# Changing a minibinder against a Prevotellaceae integrase core domain

The target is an integrase core domain protein from Prevotellaceae.

Target sequence: MLIPPIPNRVSIEQRPEDASGQTMGDWEMDTIVGKDGKGAIVTLVEKKSSFMLMEKLDTGKQAVPLAHTVVNLLKELPVPIRTITTDNGSEFAAHEIIARELGTVVYFAHPYCSWEKGV

Starting binder sequence: MSVRELKRKMKELTGEELDIVTDFFVEILKKSIIANPANTIKQLKEVMEKGAKPKAVELLNKLL

Computed backbone of the complex, before any changes:
Amino acid sequence: MLIPPIPNRVSIEQRPEDASGQTMGDWEMDTIVGKDGKGAIVTLVEKKSSFMLMEKLDTGKQAVPLAHTVVNLLKELPVPIRTITTDNGSEFAAHEIIARELGTVVYFAHPYCSWEKGV
Amino acid sequence: MSVRELKRKMKELTGEELDIVTDFFVEILKKSIIANPANTIKQLKEVMEKGAKPKAVELLNKLL
Repeated sequence: MLIPPIPNRVSIEQRPEDASGQTMGDWEMDTIVGKDGKGAIVTLVEKKSSFMLMEKLDTGKQAVPLAHTVVNLLKELPVPIRTITTDNGSEFAAHEIIARELGTVVYFAHPYCSWEKGV
Repeated sequence: MSVRELKRKMKELTGEELDIVTDFFVEILKKSIIANPANTIKQLKEVMEKGAKPKAVELLNKLL
């Protein structure tokens, strides 16, 4: 059985060209897993200020719970949100939940182009 | 220390260590405004020392 692709991905090529950290509101989203393969967190970094948020992923890298964690992190703070950029990890498959709830777009870096995320 | 360097160092933690550091970081952010990673680490150390959480202080020292 093939692993399902990330539905309705929005390529970083569609992201505003000025989403490079010149103004507030452009975020990088990432995950970190413990070196022993246990534990997982999501991180969000605002590219202009380097303001960093993080939270545990109690269910690991499951896409829907991750999306809800991201929404809860950002909606409770008076922070501007214009773009969110991430890599092509399957844990980001529920990006449309994030986009709808926060009124933003989640952009996906090109495969093999991790430097496109910036921070 | 940059955000990129901080993330790299956090990848060297076990899942248990990552949970401890993350829980403390989340608690601090809910009670104060933190603008950058270097300032965040300094504030975490100060609050942890006052709050007597020695394991979290030990882990943050490894990150710095």

Nothing here is measured in a lab: every structure is computed, and each effect is judged from the predicted interface.

Candidate 1. Is K11Y + L18F worth synthesizing for tighter binding? Prediction: No, it probably binds worse. In the starting binder, K11 in helix 1 only grazes the target, while L18 in helix 2 rests against target I32 and I41. The candidate cannot be placed reliably on the target. Phenylalanine may be too bulky beside those isoleucines, but either change could be responsible.

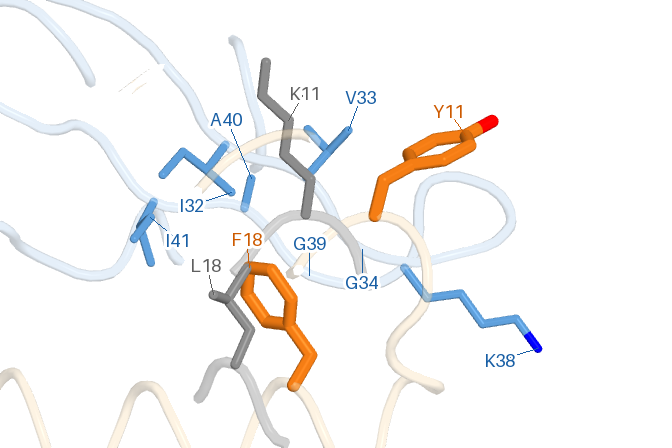
K11Y + L18F near target I32, V33 and I41, with old side chains gray, new ones orange and target residues blue. Throughout, dashed lines are the polar contacts of just the one model drawn; only those that persist from model to model count as bonds in the text.

Candidate 2. D19L: keep or toss, binding-wise? Prediction: Keep; binding improves. Binder D19 in helix 2 lies against target K56. Leucine retains that contact and also reaches target G39, although binder T14 eases away from target K35 and D36. A nonpolar side chain may suit the glycine and the lysine's hydrocarbon stem better than a carboxylate does. D19L joins the working design.

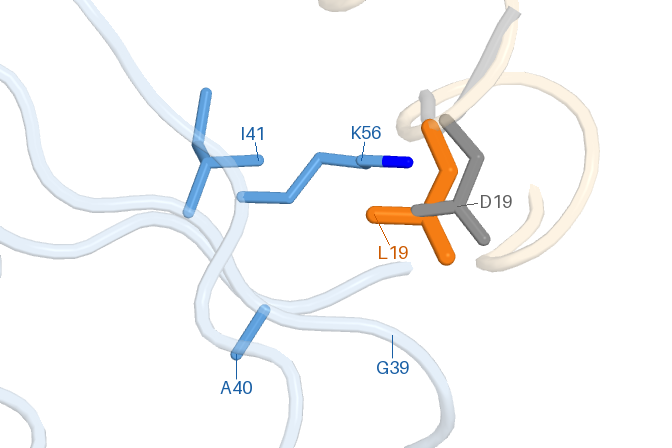
D19L beside target G39, A40, I41 and K56.

Candidate 3. Is E12D + L18Q an improvement over the working design? Prediction: No, it is a large step backward. Binder E12 in helix 1 only brushes target K35, whereas binder L18 nestles against target I32, V33 and I41. No dependable bound arrangement emerges after the changes. Putting a polar amide on that hydrophobic patch is the likelier cause, though it is not tested alone.

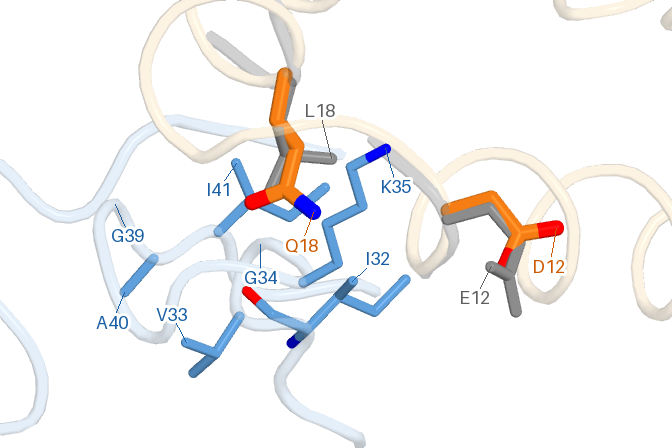
E12D + L18Q with target I32, V33, K35 and I41.

Candidate 4. If the goal is tighter binding, is L13A + T14V worth making? Prediction: No, it probably binds far worse. In the loop after binder helix 1, L13 forms a backbone-to-backbone hydrogen bond with target K35, and T14 lightly touches target G34, K35 and D36. The candidate's placement is uncertain. Both new residues keep their backbone groups, so the side chains may matter by shaping the loop.

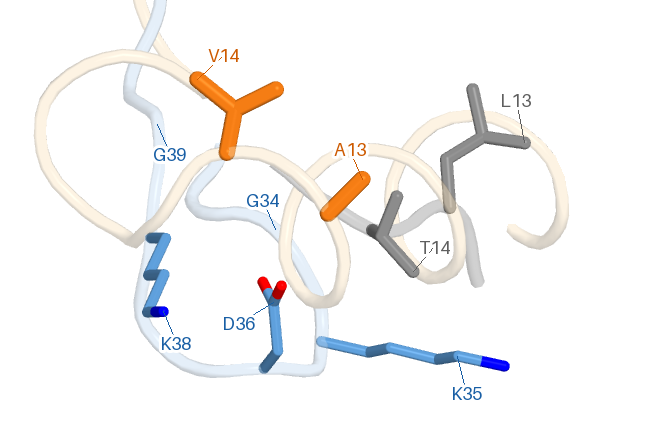
L13A + T14V laid onto the earlier design's pose, near target G34, K35 and D36.

Candidate 5. R4L + T22M: keep or toss? Prediction: Toss; binding worsens sharply. In binder helix 1, R4 hydrogen-bonds to the backbone of target G118, whereas leucine only skims target V119. In helix 2, methionine meets the same target residues as binder T22: I41, M54, E55 and K56. Nearby, binder D23 stops pressing on target K56, and target M54 trades binder V26 for S32 and I34. The longer methionine may displace helix 2, but this pair alone cannot show that.

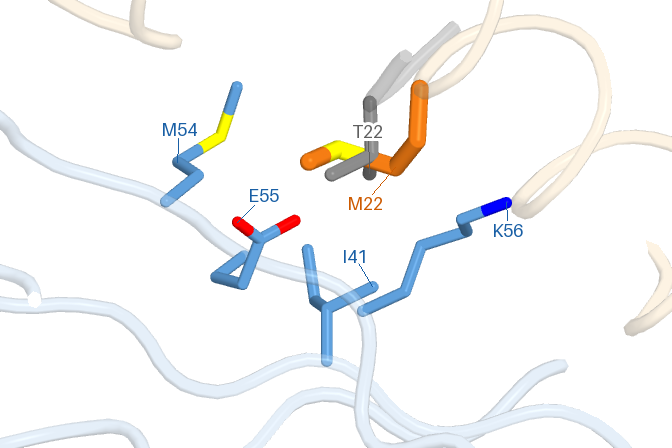
T22M among target I41, M54, E55 and K56.

Candidate 6. Does F25L improve on the working design? Prediction: No, it is a step backward. Binder F25 in helix 2 leans on target M54, and leucine does too, so the contacts do not explain the loss. An aromatic ring may cover the methionine more fully than a smaller, branched side chain.

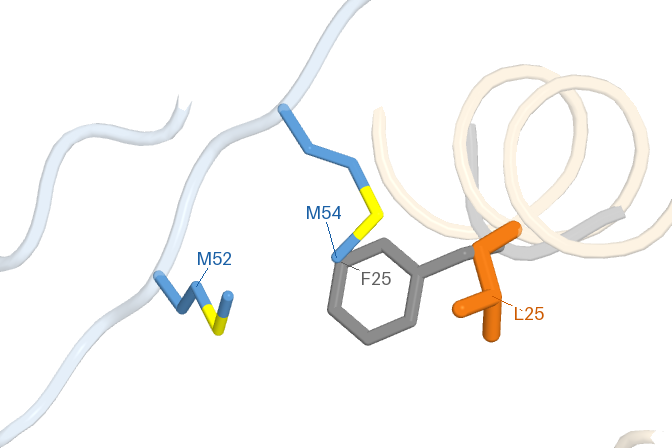
F25L next to target M52 and M54.

Candidate 7. Is L18R + V26T worth synthesizing for a tighter hold? Prediction: No, it probably binds much worse. In binder helix 2, R18 still touches target I32 and I41 and hydrogen-bonds to the backbone of target K38 and G39, but loses target V33. Binder T26 only grazes target M54, where valine sat firmly, and the bond from binder L13 to target K35 disappears. The new polar contacts seem a poor exchange for the lost packing and loop bond.

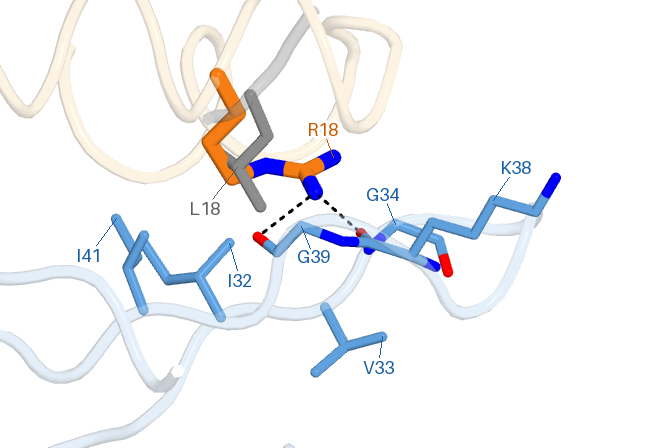
L18R with target I32, V33, K38, G39 and I41.

Candidate 8. E12F: keep or toss for binding? Prediction: Either; binding is essentially unaffected. Glutamate and phenylalanine at this helix 1 position both make only glancing contact with target K35, which may be why such different chemistry is tolerated. Binder K11 slips off target I32 at no evident cost. The working design keeps E12.

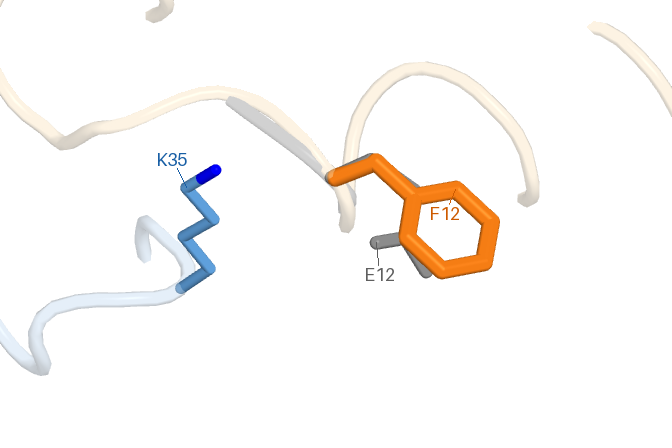
E12F beside target K35.

Candidate 9. Is E12R + F25P better than the working design at binding the target? Prediction: No, it is a major step backward. Binder R12 stays at the fringe near target K35. Binder P25 gives up the ring's contact with target M54, while binder T22 and V26 lose target K56 and M54, respectively. Proline lacks the backbone hydrogen a helix needs and plausibly distorts helix 2, though its effect is not isolated.

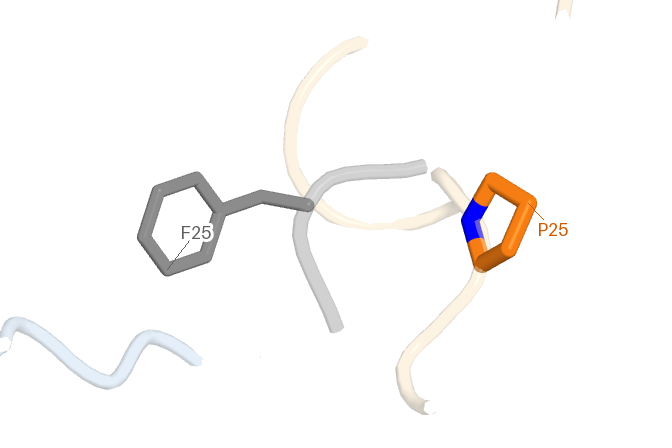
F25P with the old binder laid onto the new pose and no target residue close enough to draw.

Candidate 10. Is P37V worth making to strengthen binding? Prediction: No, it probably binds worse. Binder P37, in the loop after helix 2, just reaches target S49, and valine makes no lasting contact. So faint a contact hardly explains the loss; valine may be an awkward fit for the loop's shape.

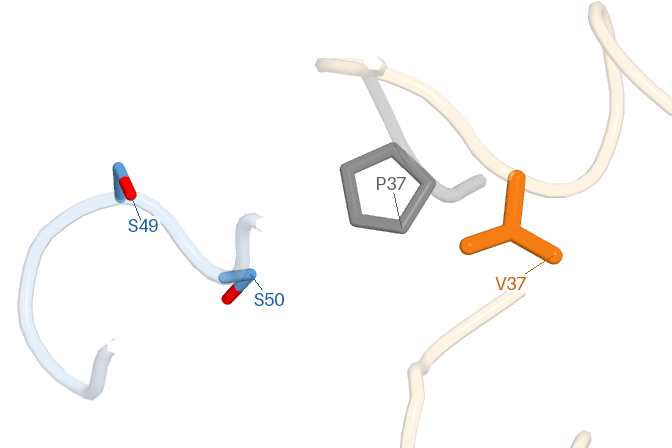
P37V near target S49 and S50.

Candidate 11. L29F: keep or toss, binding-wise? Prediction: Either; binding stays about the same. Binder L29 in helix 2 sits against target F51 and L53, while phenylalanine finds no consistent partner. That packing therefore seems dispensable here. The working design retains L29.

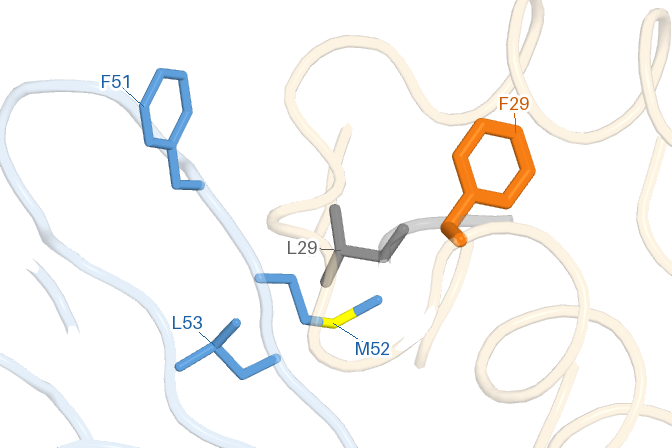
L29F alongside target F51, M52 and L53.

Candidate 12. Is L13D an improvement over the working design? Prediction: No, it is a large step backward. The backbone of binder L13 bonds to that of target K35, and with aspartate there is no trustworthy placement of the binder. An acid near a lysine might look attractive, but leucine may be needed to hold this loop in its bonding shape.

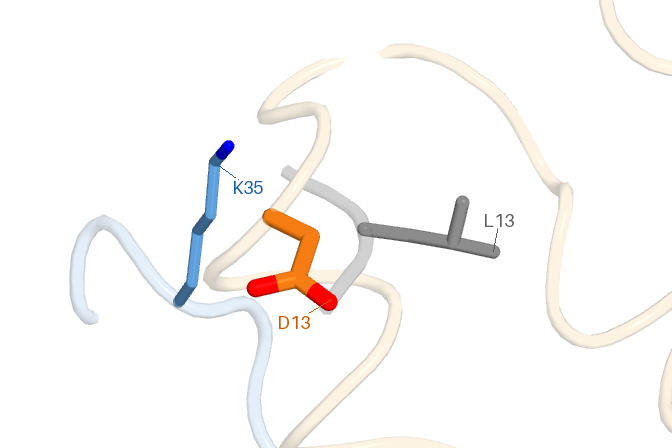
L13D laid onto the earlier design's pose, beside target K35.

Candidate 13. Is P37G + A38P worth synthesizing for tighter binding? Prediction: Probably not; binding looks unchanged. Glycine drops binder P37's faint touch on target S49, and binder position 38 has no stable contact before or after. Binder V26 also loses target M54. The loop evidently can manage without proline at 37, perhaps helped by the new one next door. Neither change is carried forward.

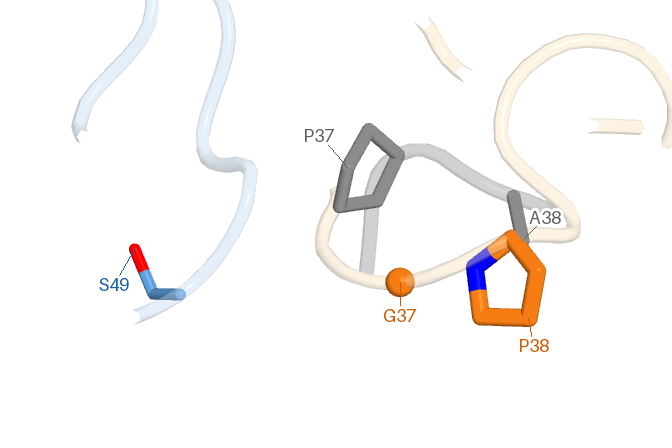
P37G + A38P near target S49, with the old binder laid onto the new pose.

Candidate 14. R4L alone: keep or toss? Prediction: Either; binding is about the same. Binder position 4 exchanges a hydrogen bond to the backbone of target G118 for nonpolar contact with target V119, apparently an even trade. This points to T22M, alone or in combination, as the problem in candidate 5. The working design keeps R4.

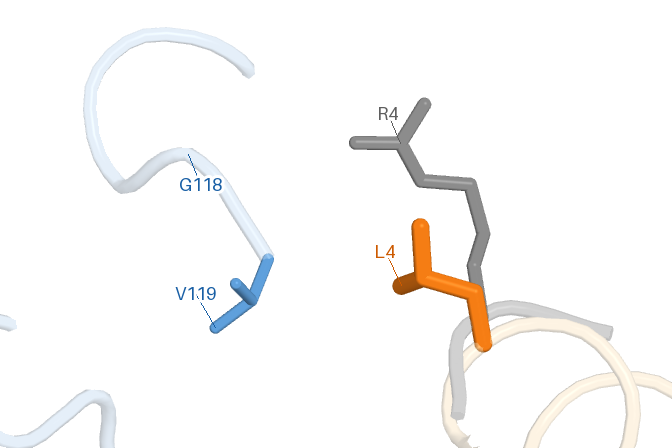
R4L next to target G118 and V119.

Candidate 15. Does L13H + L19D bind better than the working design? Prediction: No, it falls far behind. Binder L13 bonds through its backbone to target K35, and binder L19 covers target G39 and K56; the candidate's contacts are too uncertain to describe. Restoring aspartate undoes an earlier gain, and histidine may also unsettle the loop, consistent with the other replacements of L13.

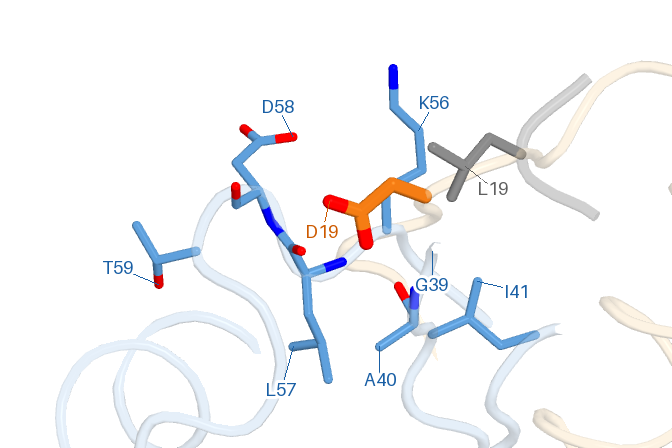
L19D laid onto the earlier design's pose, near target G39, I41 and K56.

Candidate 16. Is K7N worth making if tighter binding is the goal? Prediction: No, it probably binds worse. Binder K7 in helix 1 stretches across target I32 and M52, which asparagine scarcely reaches. Lysine's long hydrocarbon stem likely supplies hydrophobic contact that a short amide cannot.

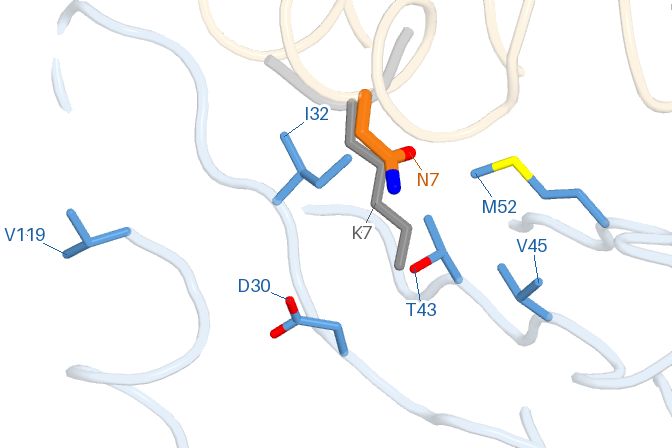
K7N with target D30, I32, M52 and V119.

Candidate 17. T22S: keep or toss? Prediction: Toss; binding worsens. Binder T22 fits against target I41, M54, E55 and K56, and serine keeps only M54. Binder F25 gains target M52, but binder K11 and V26 lose target I32 and M54, respectively. Taken with the methionine result, this suggests a site sized for threonine, methyl group included.

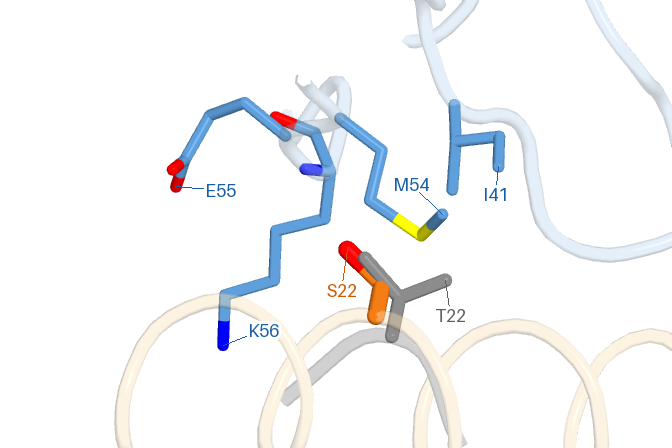
T22S among target I41, M54, E55 and K56.

Candidate 18. Is R4N + L18F an improvement on the working design? Prediction: No, it is a big step backward. Beforehand, binder R4 bonds to the backbone of target G118, and binder L18 lies on target I32, V33 and I41. Afterward, no reliable complex emerges. L18F is the stronger suspect, since it also appears in candidate 1 and position 4 tolerates leucine, but it is not tested alone.

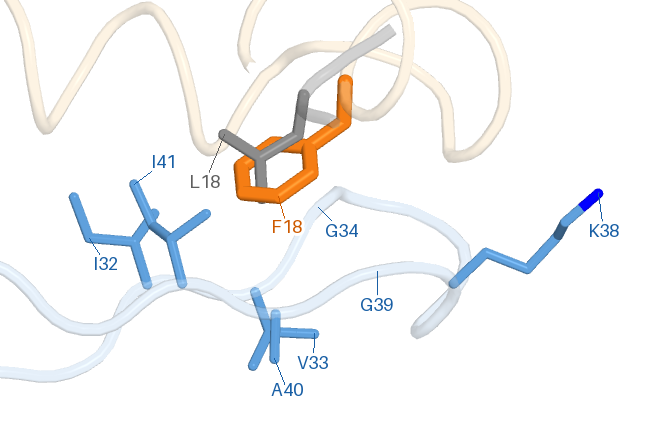
L18F near target I32, V33 and I41.

Candidate 19. Is F25Y + T40S worth synthesizing for tighter binding? Prediction: Yes, likely worth it; the gain is large. Binder Y25 keeps the ring on target M54, adds packing against target M52 and hydrogen-bonds to that residue's backbone. In the loop before helix 3, binder S40 brushes target P78, where threonine had no regular contact. Binder I41 gains target M24 and E46, and binder T14 regains target D36, while binder T22 loses target K56. Tyrosine's hydroxyl may anchor the ring to the target strand, and serine may let helix 3 settle closer, but neither can be credited alone. Both join the working design.

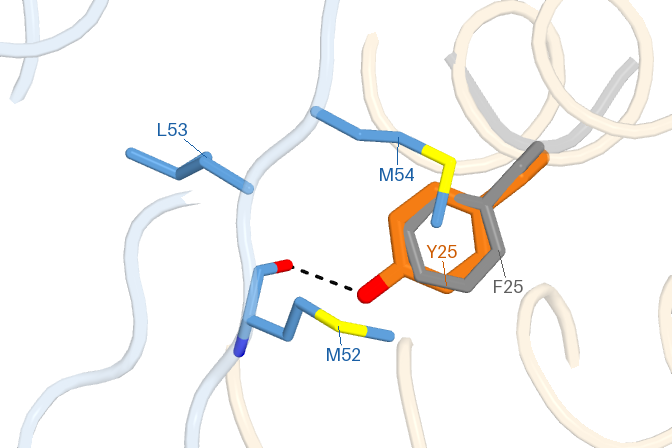
F25Y beside target M52, L53 and M54.

The best design overall is candidate 19, which carries D19L + F25Y + T40S. It is predicted to bind far better than the starting binder, with a confidently modelled interface.

Final binder sequence: MSVRELKRKMKELTGEELLIVTDFYVEILKKSIIANPANSIKQLKEVMEKGAKPKAVELLNKLL

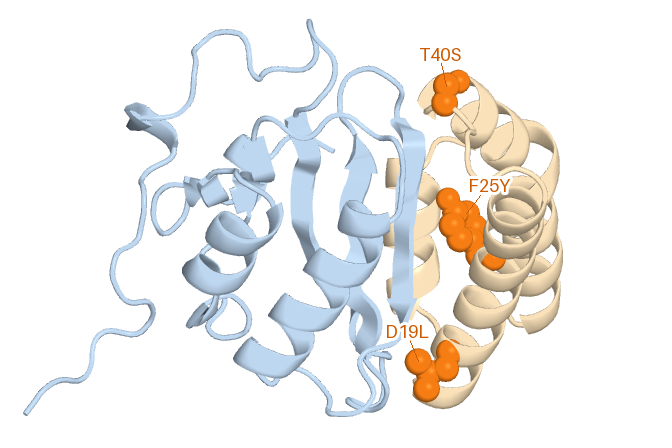
The whole final complex, with the target pale blue, the binder pale orange and side chains that differ from the start as orange spheres.

The predictions favor a binder that covers the target's hydrophobic strand residues I32, I41, M52 and M54 with closely fitted side chains. On binder helix 2, that means leucine at 18, leucine over aspartate at 19, threonine at 22 and an aromatic ring at 25, best as tyrosine paired with serine at 40. Helix 1 does better with the long lysine at 7, which in the final model also forms a salt bridge with target D30. Leucine is favored at binder position 13, whose backbone pairs with target K35. Binder I41, L44 and M48 in helix 3 also gather around target F51, though no candidate changes them.

The predictions weigh against aspartate at binder position 13 and shorter side chains at 7, 22 or 25, as well as valine at 37. With less certainty, because the changes come in pairs, they also disfavor alanine or histidine at 13, polar, charged or aromatic residues at 18, methionine at 22 and proline at 25. Binder positions 4, 12 and 29 tolerate the single changes tried, without a predicted gain in binding.